The target is a bacterial protein containing a DUF2442 domain, and the sequence shown may be just one domain of it.

Target sequence: MDRATPLIRSVATPAHARVSIDASDGNRYEADLSSLSAVYCFPPDAAEWSRVSIDSDGLALVWASGFEVHVDQIIGLATRAEPIASRMVRS

The site on the target combines three kinds of surface. Ser35 to Val39 lie in one helix and Asp72 to Leu77 in another, with Leu36, Val39 and the neighbouring loop residue Tyr40 offering greasy and aromatic contacts. Strand residues Ala60, Val62, Gly66, Phe67, Glu68 and His70 form a second face. Acidic Asp55 and Asp57 sit in a loop and, with Glu68, give the site a marked negative character.

The binder is a minibinder of 88 residues, which meets this site with its second and third helices and the loops beside them.

Starting binder sequence: SNLFGRPKDEPLSKEEVYEEFVEFVSEQMKEFGIKEKYEKEVFEEAGEILYLFLELNKDFPKGIPVRDLRNMLQKIRKMIKEFKEAHQ

All structures and all changes in binding described here come from a prediction model, not from the lab. Each variant is built on the incumbent, the best design so far.

## Asn71→Lys

Here the mutation Asn71→Lys is examined, in the binder's third helix. In the incumbent, Asn71 packs against target Tyr40 and its side chain hydrogen-bonds to the backbone of target Glu68. Binding to the target is predicted to be diminished by the change, so the incumbent stays. Lys71 keeps both contacts and adds packing on Glu68. Elsewhere, however, binder Lys8 loses its salt bridge with target Asp55, and binder Asp9 no longer packs on target Leu59. Those losses may outweigh the local gain.

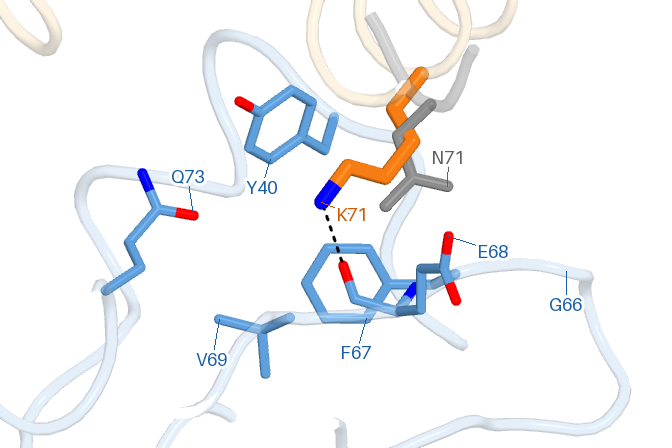
Binder Asn71→Lys, with the old side chain in gray, the new one in orange and target residues, including Tyr40 and Glu68, in blue. Here and below, any dashes link polar atoms that lie close in one sampled model; the description keeps to bonds found in a majority of the models.

## Lys78→Ile

Consider Lys78→Ile, also in the third helix. Lys78 packs on target Cys41 and makes no other contact. Relative to the running best, the predicted affinity of this binder for the target is neither raised nor lowered, and the incumbent is kept. Ile78 packs on Cys41 just as Lys78 does. The lysine's charge has no partner here, which probably explains why losing it costs so little.

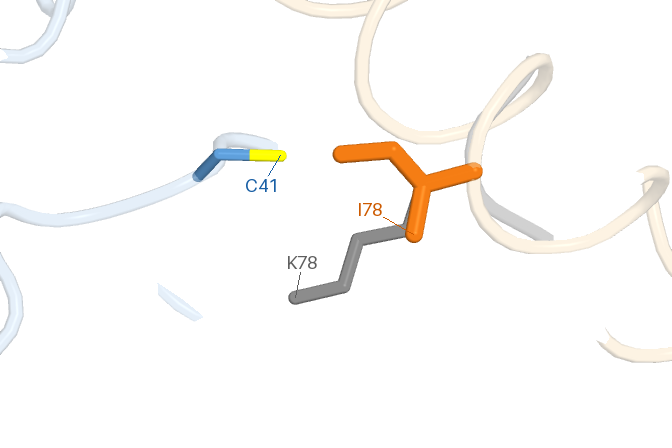
Binder Lys78→Ile beside target Cys41.

## Phe60→Tyr with Arg67→Tyr

This variant carries two mutations, Phe60→Tyr and Arg67→Tyr. Phe60, in a loop, packs on target Asp72 and Gln73. Arg67, in the third helix, forms salt bridges with target Asp55, Asp57 and Glu68 and packs on Ala60 and Glu68. With both changes, the overall complex is predicted to be more loosely bound, and the incumbent stands. Tyr60 keeps the old contacts. Tyr67 packs on Ala60, Glu68 and His70 and hydrogen-bonds to His70, while Lys8 gains a salt bridge with Glu68 and binder Asn57 a hydrogen bond to Tyr40. A likely reason is that an uncharged tyrosine cannot replace arginine's salt bridges to three acids, though the pair leaves the blame unassigned.

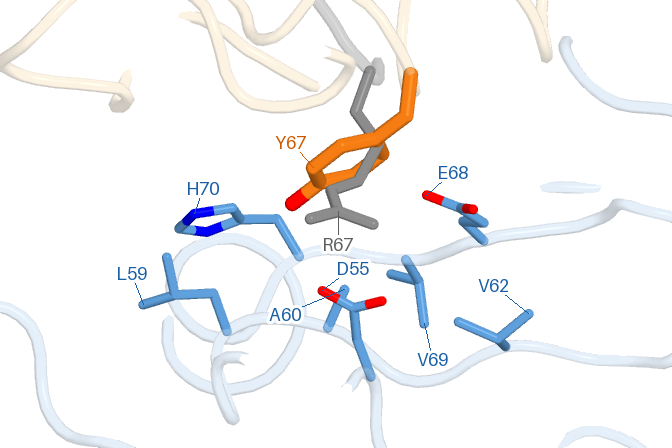
Binder Arg67→Tyr among target residues including Asp55, Glu68 and His70.

## Arg67→Tyr with Lys75→Leu

Here Arg67→Tyr is examined again, now alongside Lys75→Leu. Arg67 still holds its three acidic partners. Lys75, further along the same helix, hydrogen-bonds through its side chain to the backbone of target Ser37 and packs on Val39, Tyr40 and Cys41. Binding to the target is predicted to be greatly diminished by the pair, and the incumbent remains. The model cannot place this variant reliably against the target, so there are no new contacts to read. Both mutations remove a positive charge from a binder facing an acidic site, which may contribute.

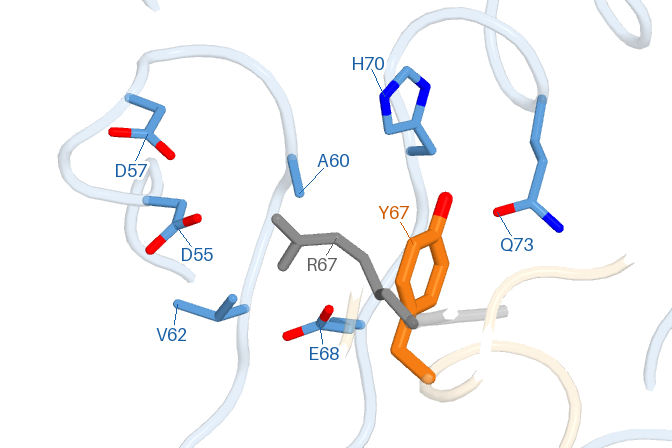
Binder Arg67→Tyr near target Asp55, Asp57, Glu68 and His70.

## Phe60→Trp

Consider Phe60→Trp on its own. As before, Phe60 lies against target Asp72 and Gln73. Relative to the running best, the expected affinity of this binder for the target is essentially unchanged, so the incumbent is kept. Trp60 packs on the same two residues. One aromatic ring system seems to serve about as well as another here, and the larger one finds no extra partner.

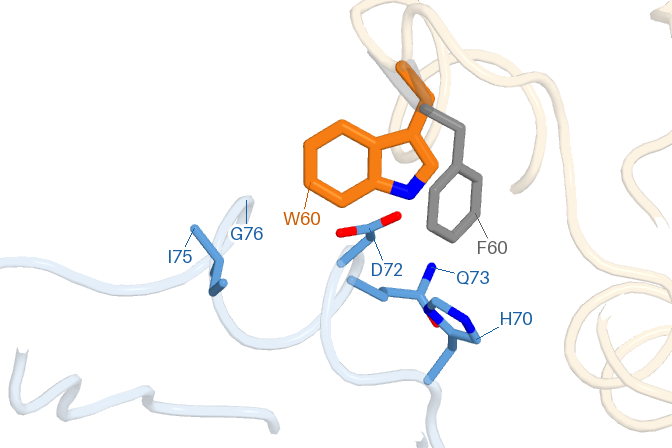
Binder Phe60→Trp near target Asp72, Gln73 and Gly76.

## Asp68→Leu with Gln74→Phe

Two third-helix mutations come together, Asp68→Leu and Gln74→Phe. Asp68 only grazes target Tyr40, His70 and Gln73, and Gln74 has little more than a brush with Cys41. With these changes, the overall complex is predicted to be more loosely bound, and the incumbent stays. Leu68 does pack on His70 and Gln73, but Phe74 gains nothing of substance. Meanwhile Asp9 loses its packing on Leu59, Pro65 on His70 and Arg67 on Ala60. The new greasy contact may come at the expense of its neighbours.

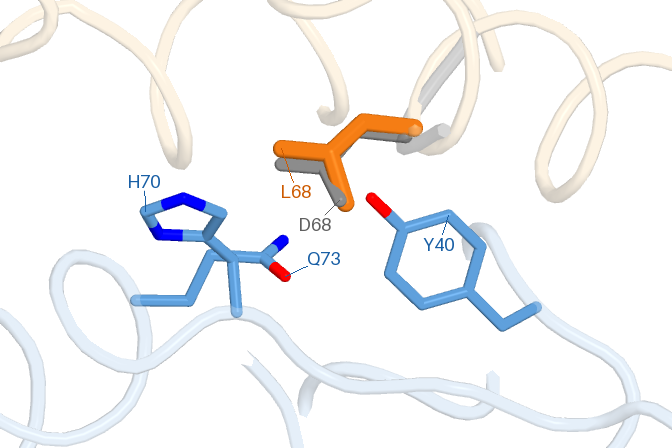
Binder Asp68→Leu near target Tyr40, His70 and Gln73.

## Leu52→Tyr with Phe60→Gln

Here Leu52→Tyr, in the second helix, is examined with Phe60→Gln. Leu52 sits at the margin, in slight contact with target Ala38 and Val39, while Phe60 packs on Asp72 and Gln73. Binding to the target is predicted to be unaffected by the pair, and the incumbent is unchanged. Tyr52 still has only a light contact with Val39, and Gln60 touches its old partners more weakly than Phe60 did. Phe60's packing may contribute little, although a small loss there could be hidden by the change at position 52.

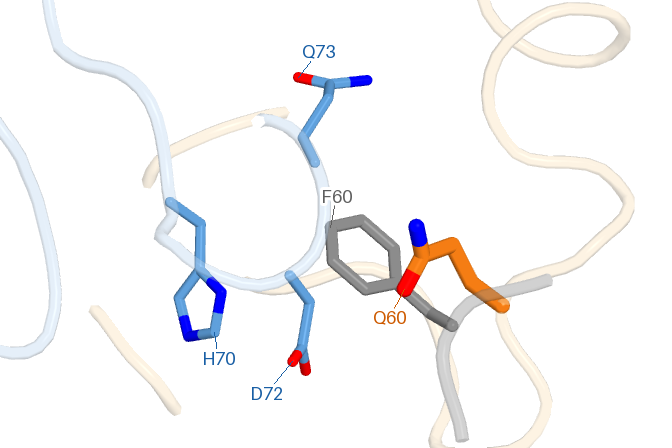
Binder Phe60→Gln near target His70, Asp72 and Gln73.

## Asp9→Asn with Pro65→Lys

Consider two loop mutations, Asp9→Asn and Pro65→Lys. Asp9 packs on target Leu59 but places its negative charge close to that of target Asp57. Pro65 packs on His70. Relative to the running best, the predicted affinity of this binder for the target is greatly raised, and the variant becomes the incumbent. Asn9 keeps the Leu59 contact and hydrogen-bonds to Asp57, while Lys65 still packs on His70 and adds a salt bridge with Asp72. Both changes suit an acidic surface, one by removing a repulsion and the other by adding an attraction. Their shares cannot be separated.

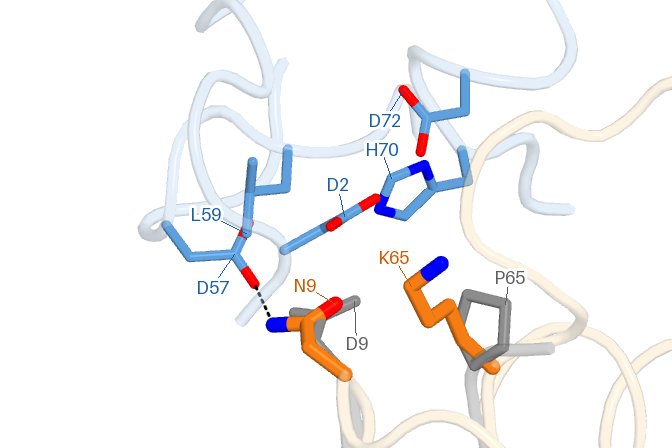
Binder Asp9→Asn and Pro65→Lys near target Asp57, Leu59, His70 and Asp72.

## Asn71→Gln

With Asn71→Gln, the new incumbent is altered at a single position. Asn71 packs on target Tyr40 and bonds to the backbone of Glu68. The overall complex is predicted to be more tightly bound, and the variant is carried forward. Gln71 packs on Tyr40, Phe67 and Glu68, and its side chain hydrogen-bonds to the backbone of both Gly66 and Glu68. Glutamine has the same amide group as asparagine on a longer side chain, and that extra reach probably accounts for the added contacts.

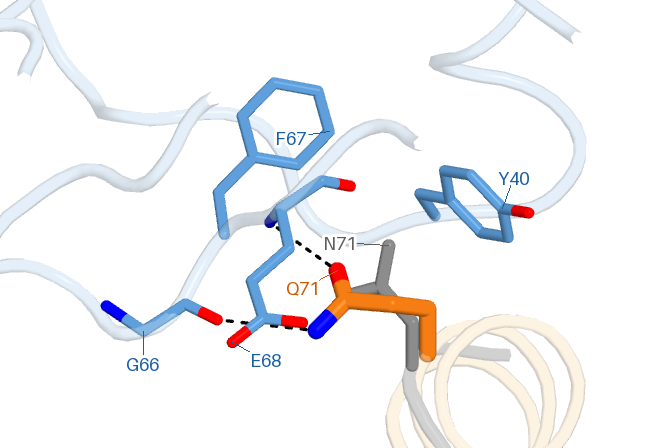
Binder Asn71→Gln along target Tyr40, Gly66, Phe67 and Glu68.

## Asp68→Phe with Gln71→Asn

Here Asp68→Phe is examined together with Gln71→Asn, which restores the earlier residue at position 71. Asp68 has only slight contact with target Tyr40, His70 and Gln73, whereas Gln71 holds the contacts just described. Binding to the target is predicted to be diminished by the pair, so the incumbent stays. Phe68 packs on His70 and Gln73, and Asn71 loses Phe67 and the bond to Gly66. Leu56 gains packing on Tyr40, but Asn9 loses its packing on Leu59, Asn57 its hydrogen bond to Gln73 and Lys65 its salt bridge with Asp72. The shorter amide probably explains part of the decline, while the share due to Phe68 is unknown.

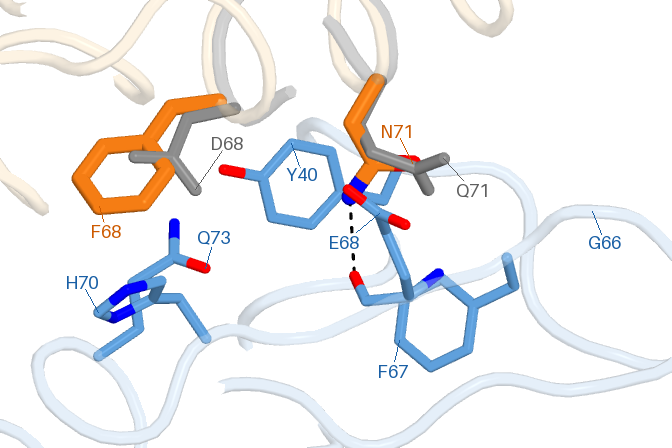
Binder Gln71→Asn and Asp68→Phe near target Tyr40, Glu68, His70 and Gln73.

## Met72→Arg

Consider Met72→Arg, in the third helix. Met72 makes light contact with target Val39 and Tyr40. Relative to the running best, the predicted affinity of this binder for the target is lowered sharply, and the incumbent is kept. Arg72 packs on Val39 and hydrogen-bonds to its backbone, yet Phe53 loses its packing on both Val39 and Tyr40, and Lys75 its packing on Tyr40. A large charged side chain probably disturbs this mostly greasy patch.

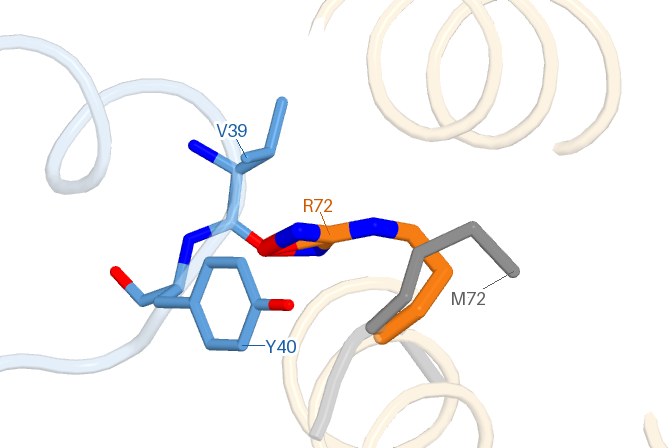
Binder Met72→Arg near target Val39 and Tyr40.

## Phe60→Tyr

With Phe60→Tyr, a mutation seen earlier in a pair is tried alone. In the current incumbent, Phe60 packs on target Asp72, Gln73 and Gly76. The overall complex is predicted to be just as tightly bound, and the incumbent remains. Tyr60 keeps Asp72 and Gln73 but not Gly76, so the ring itself seems to be enough. This also makes Arg67→Tyr the likelier source of the earlier pair's decline, though the incumbent has changed since.

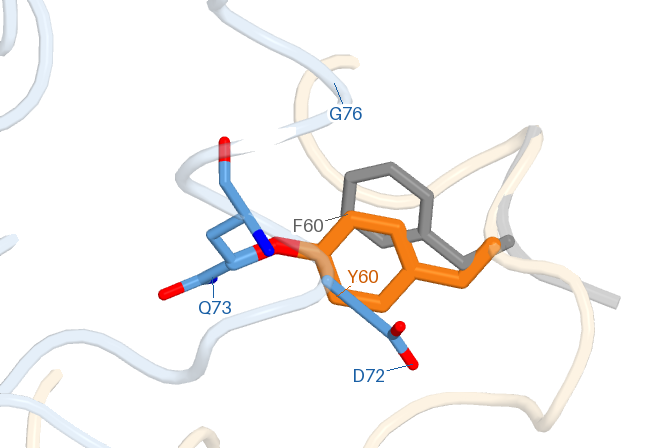
Binder Phe60→Tyr near target Asp72, Gln73 and Gly76.

## Phe53→Val with Leu56→Tyr

Here two second-helix mutations are examined, Phe53→Val and Leu56→Tyr. Phe53 packs on target Val39 and Tyr40, and Leu56 on Leu36 and Leu77. Binding to the target is predicted to be strongly diminished by them, and the incumbent stays. Val53 reaches only Val39, Tyr56 only Leu36, and Gln71 loses its bond to the backbone of Gly66. Valine is smaller than phenylalanine and has no ring to set against Tyr40, a plausible part of the loss, but the two mutations are not separated.

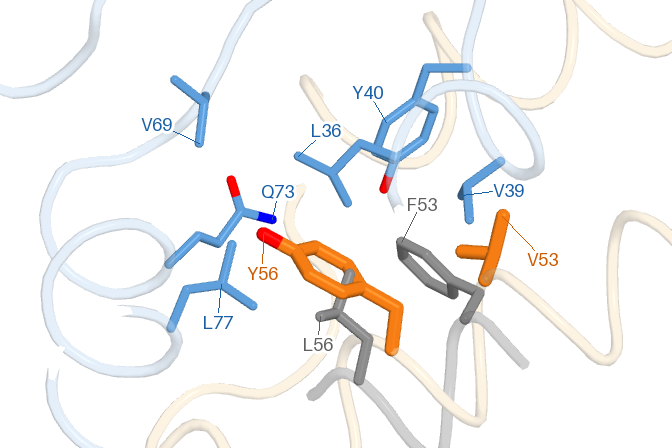
Binder Leu56→Tyr and Phe53→Val near target Leu36, Val39, Tyr40 and Leu77.

## Lys8→Ala with Lys78→Glu

Consider Lys8→Ala, in a loop, with Lys78→Glu. Lys8 forms a salt bridge with target Asp55, and Lys78 packs on Cys41. Relative to the running best, the predicted affinity of this binder for the target is about the same, so the incumbent is kept. Ala8 has no lasting contact with the target, and Glu78 still packs on Cys41. Arg67 gains packing on Ala60 and Glu68, which may offset the lost salt bridge.

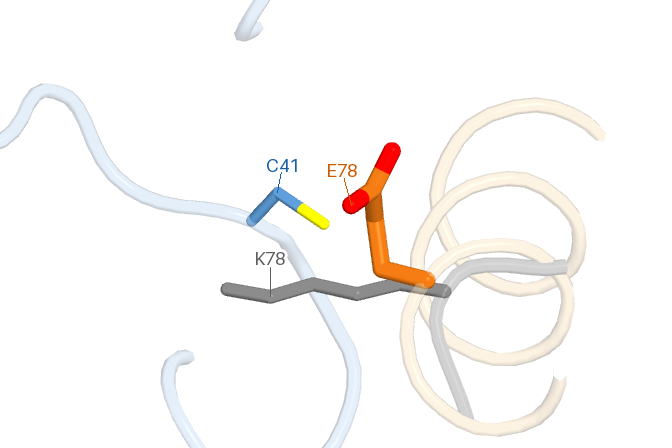
Binder Lys78→Glu beside target Cys41.

## Asn9→Phe

With Asn9→Phe, the loop residue that hydrogen-bonds to target Asp57 and packs on Leu59 is replaced. The overall complex is predicted to be much more loosely bound, and the incumbent stands. Phe9 only skims Asp57. Lys65 also loses its salt bridge with Asp72, Arg67 its salt bridge with Asp57, and Gln71 its bond to the backbone of Gly66. A bulky, nonpolar ring offers nothing to match asparagine's hydrogen bond to an acid.

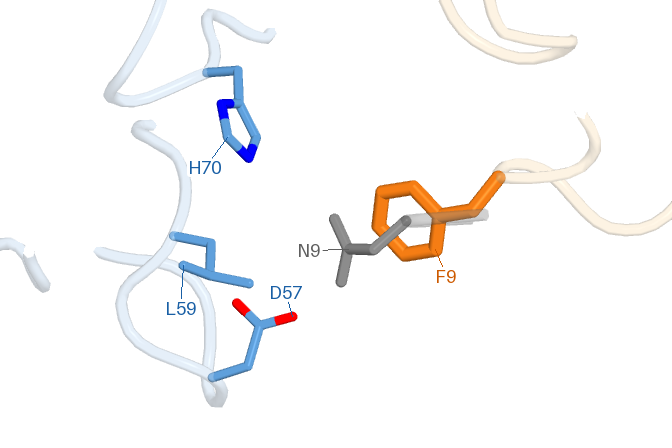
Binder Asn9→Phe near target Asp57, Leu59 and His70.

## Arg67→Ala with Gln71→Phe

Here Arg67→Ala and Gln71→Phe are examined together. Arg67 forms salt bridges with target Asp55, Asp57 and Glu68. Gln71 packs on Tyr40, Phe67 and Glu68 and bonds to the backbone of Gly66 and Glu68. Binding to the target is predicted to be severely diminished by the pair, and the incumbent remains. The model settles on no trustworthy placement, so new contacts cannot be described. The pair removes both a charge and a polar amide, which fits the decline without dividing it.

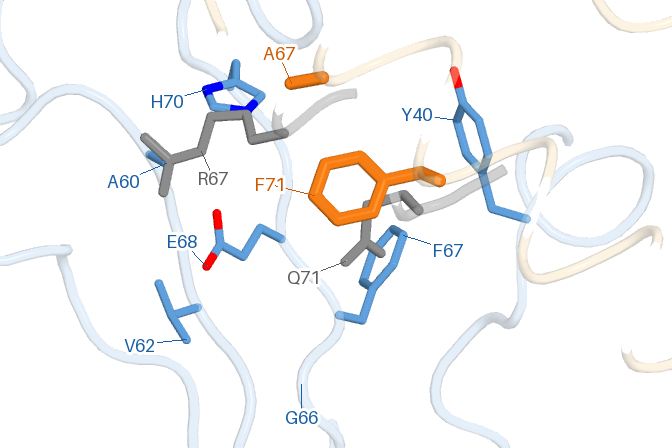
Binder Gln71→Phe and Arg67→Ala near target residues including Tyr40, Gly66 and Glu68.

## Leu56→His with Asp68→Ala

Consider Leu56→His with Asp68→Ala. Leu56 packs on target Leu36 and Leu77, and Asp68 stays at the edge of Tyr40, His70 and Gln73. Relative to the running best, the predicted affinity of this binder for the target is raised, and the variant becomes the incumbent. His56 packs on Ser35, Leu36 and Val39, while Ala68 has only a faint contact with Tyr40. Lys8 adds a salt bridge with Asp57 and Arg67 packs on Glu68, although Asn57 loses its hydrogen bond to Gln73. Removing Asp68's negative charge near an acidic site may help, but the gain cannot be assigned to either mutation.

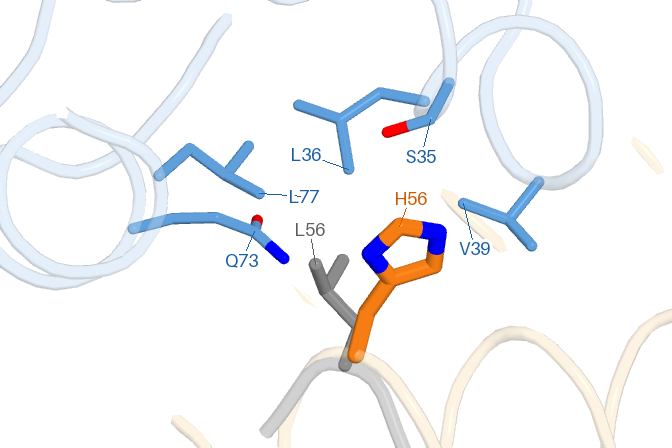
Binder Leu56→His near target Ser35, Leu36, Val39 and Leu77.

## Arg67→Leu with Lys75→Thr

With Arg67→Leu and Lys75→Thr, two long basic side chains are replaced. Arg67 bridges target Asp55, Asp57 and Glu68 and packs on Glu68. Lys75 bonds to the backbone of Ser37 and packs on Ala38, Val39, Tyr40 and Cys41. The overall complex is predicted to be far more loosely bound, and the incumbent stays. Leu67 packs on Glu68 and His70, and Thr75 keeps only Val39, bonding to its backbone. Lys8 exchanges its Asp57 salt bridge for one with Glu68, Asn9 bonds to His70, His56 bonds to the backbone of Ser35, and Lys78 loses Cys41. These gains seem unable to repay the loss of arginine's charge and lysine's length.

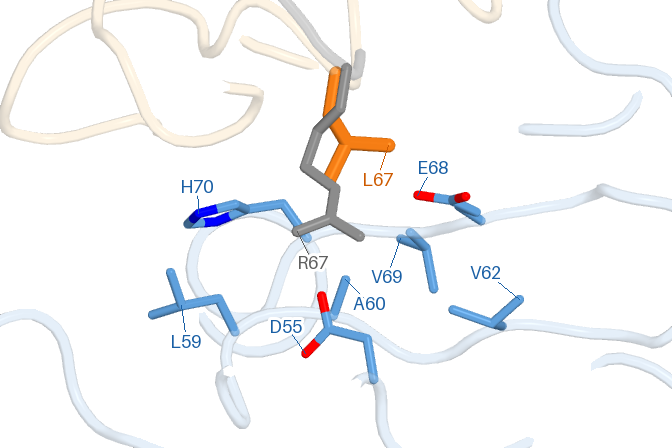
Binder Arg67→Leu near target Asp55, Ala60, Glu68 and His70.

## The final design

The best design is the variant with His56 and Ala68, which also carries Asn9, Lys65 and Gln71. Its predicted binding is far stronger than that of the starting design.

Final binder sequence: SNLFGRPKNEPLSKEEVYEEFVEFVSEQMKEFGIKEKYEKEVFEEAGEILYLFLEHNKDFPKGIKVRALRQMLQKIRKMIKEFKEAHQ

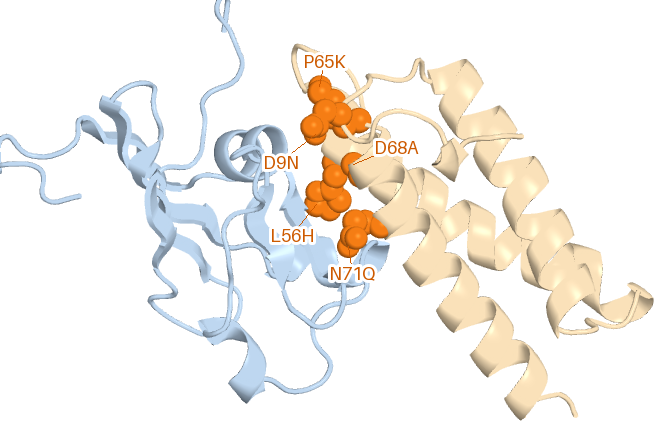
The whole final complex, with the target in pale blue, the binder in pale orange and the side chains that differ from the start as orange spheres.

## What this target wants from a binder

The predictions favor positive charge opposite the target's acids. Arg67, facing Asp55, Asp57 and Glu68, looks central: every variant that replaces it is predicted to be worse, though always alongside a second mutation. Lys65 suits Asp72, but it arrives together with Asn9. Lys8 adds salt bridges, yet its loss is tolerated in the one variant that removes it.

Position 9 favors a small polar side chain that can hydrogen-bond to Asp57. Phenylalanine does badly there, and aspartate brings a like charge. Position 71 favors glutamine, whose gain over asparagine is seen in isolation.

Around Val39 and Tyr40, the predictions favor keeping Phe53 and Met72, with Lys75 spanning the patch. Arginine at 72 is clearly unfavorable, while the evidence for 53 and 75 comes only from pairs. Histidine at 56 and alanine at 68 belong to a successful pair, and larger greasy residues at 68 appear only in weaker variants.

Positions 60 and 78 are forgiving, so they offer little to gain. The main things to avoid are negative charge near the acidic loop, loss of arginine at 67, and new contacts that cost established ones.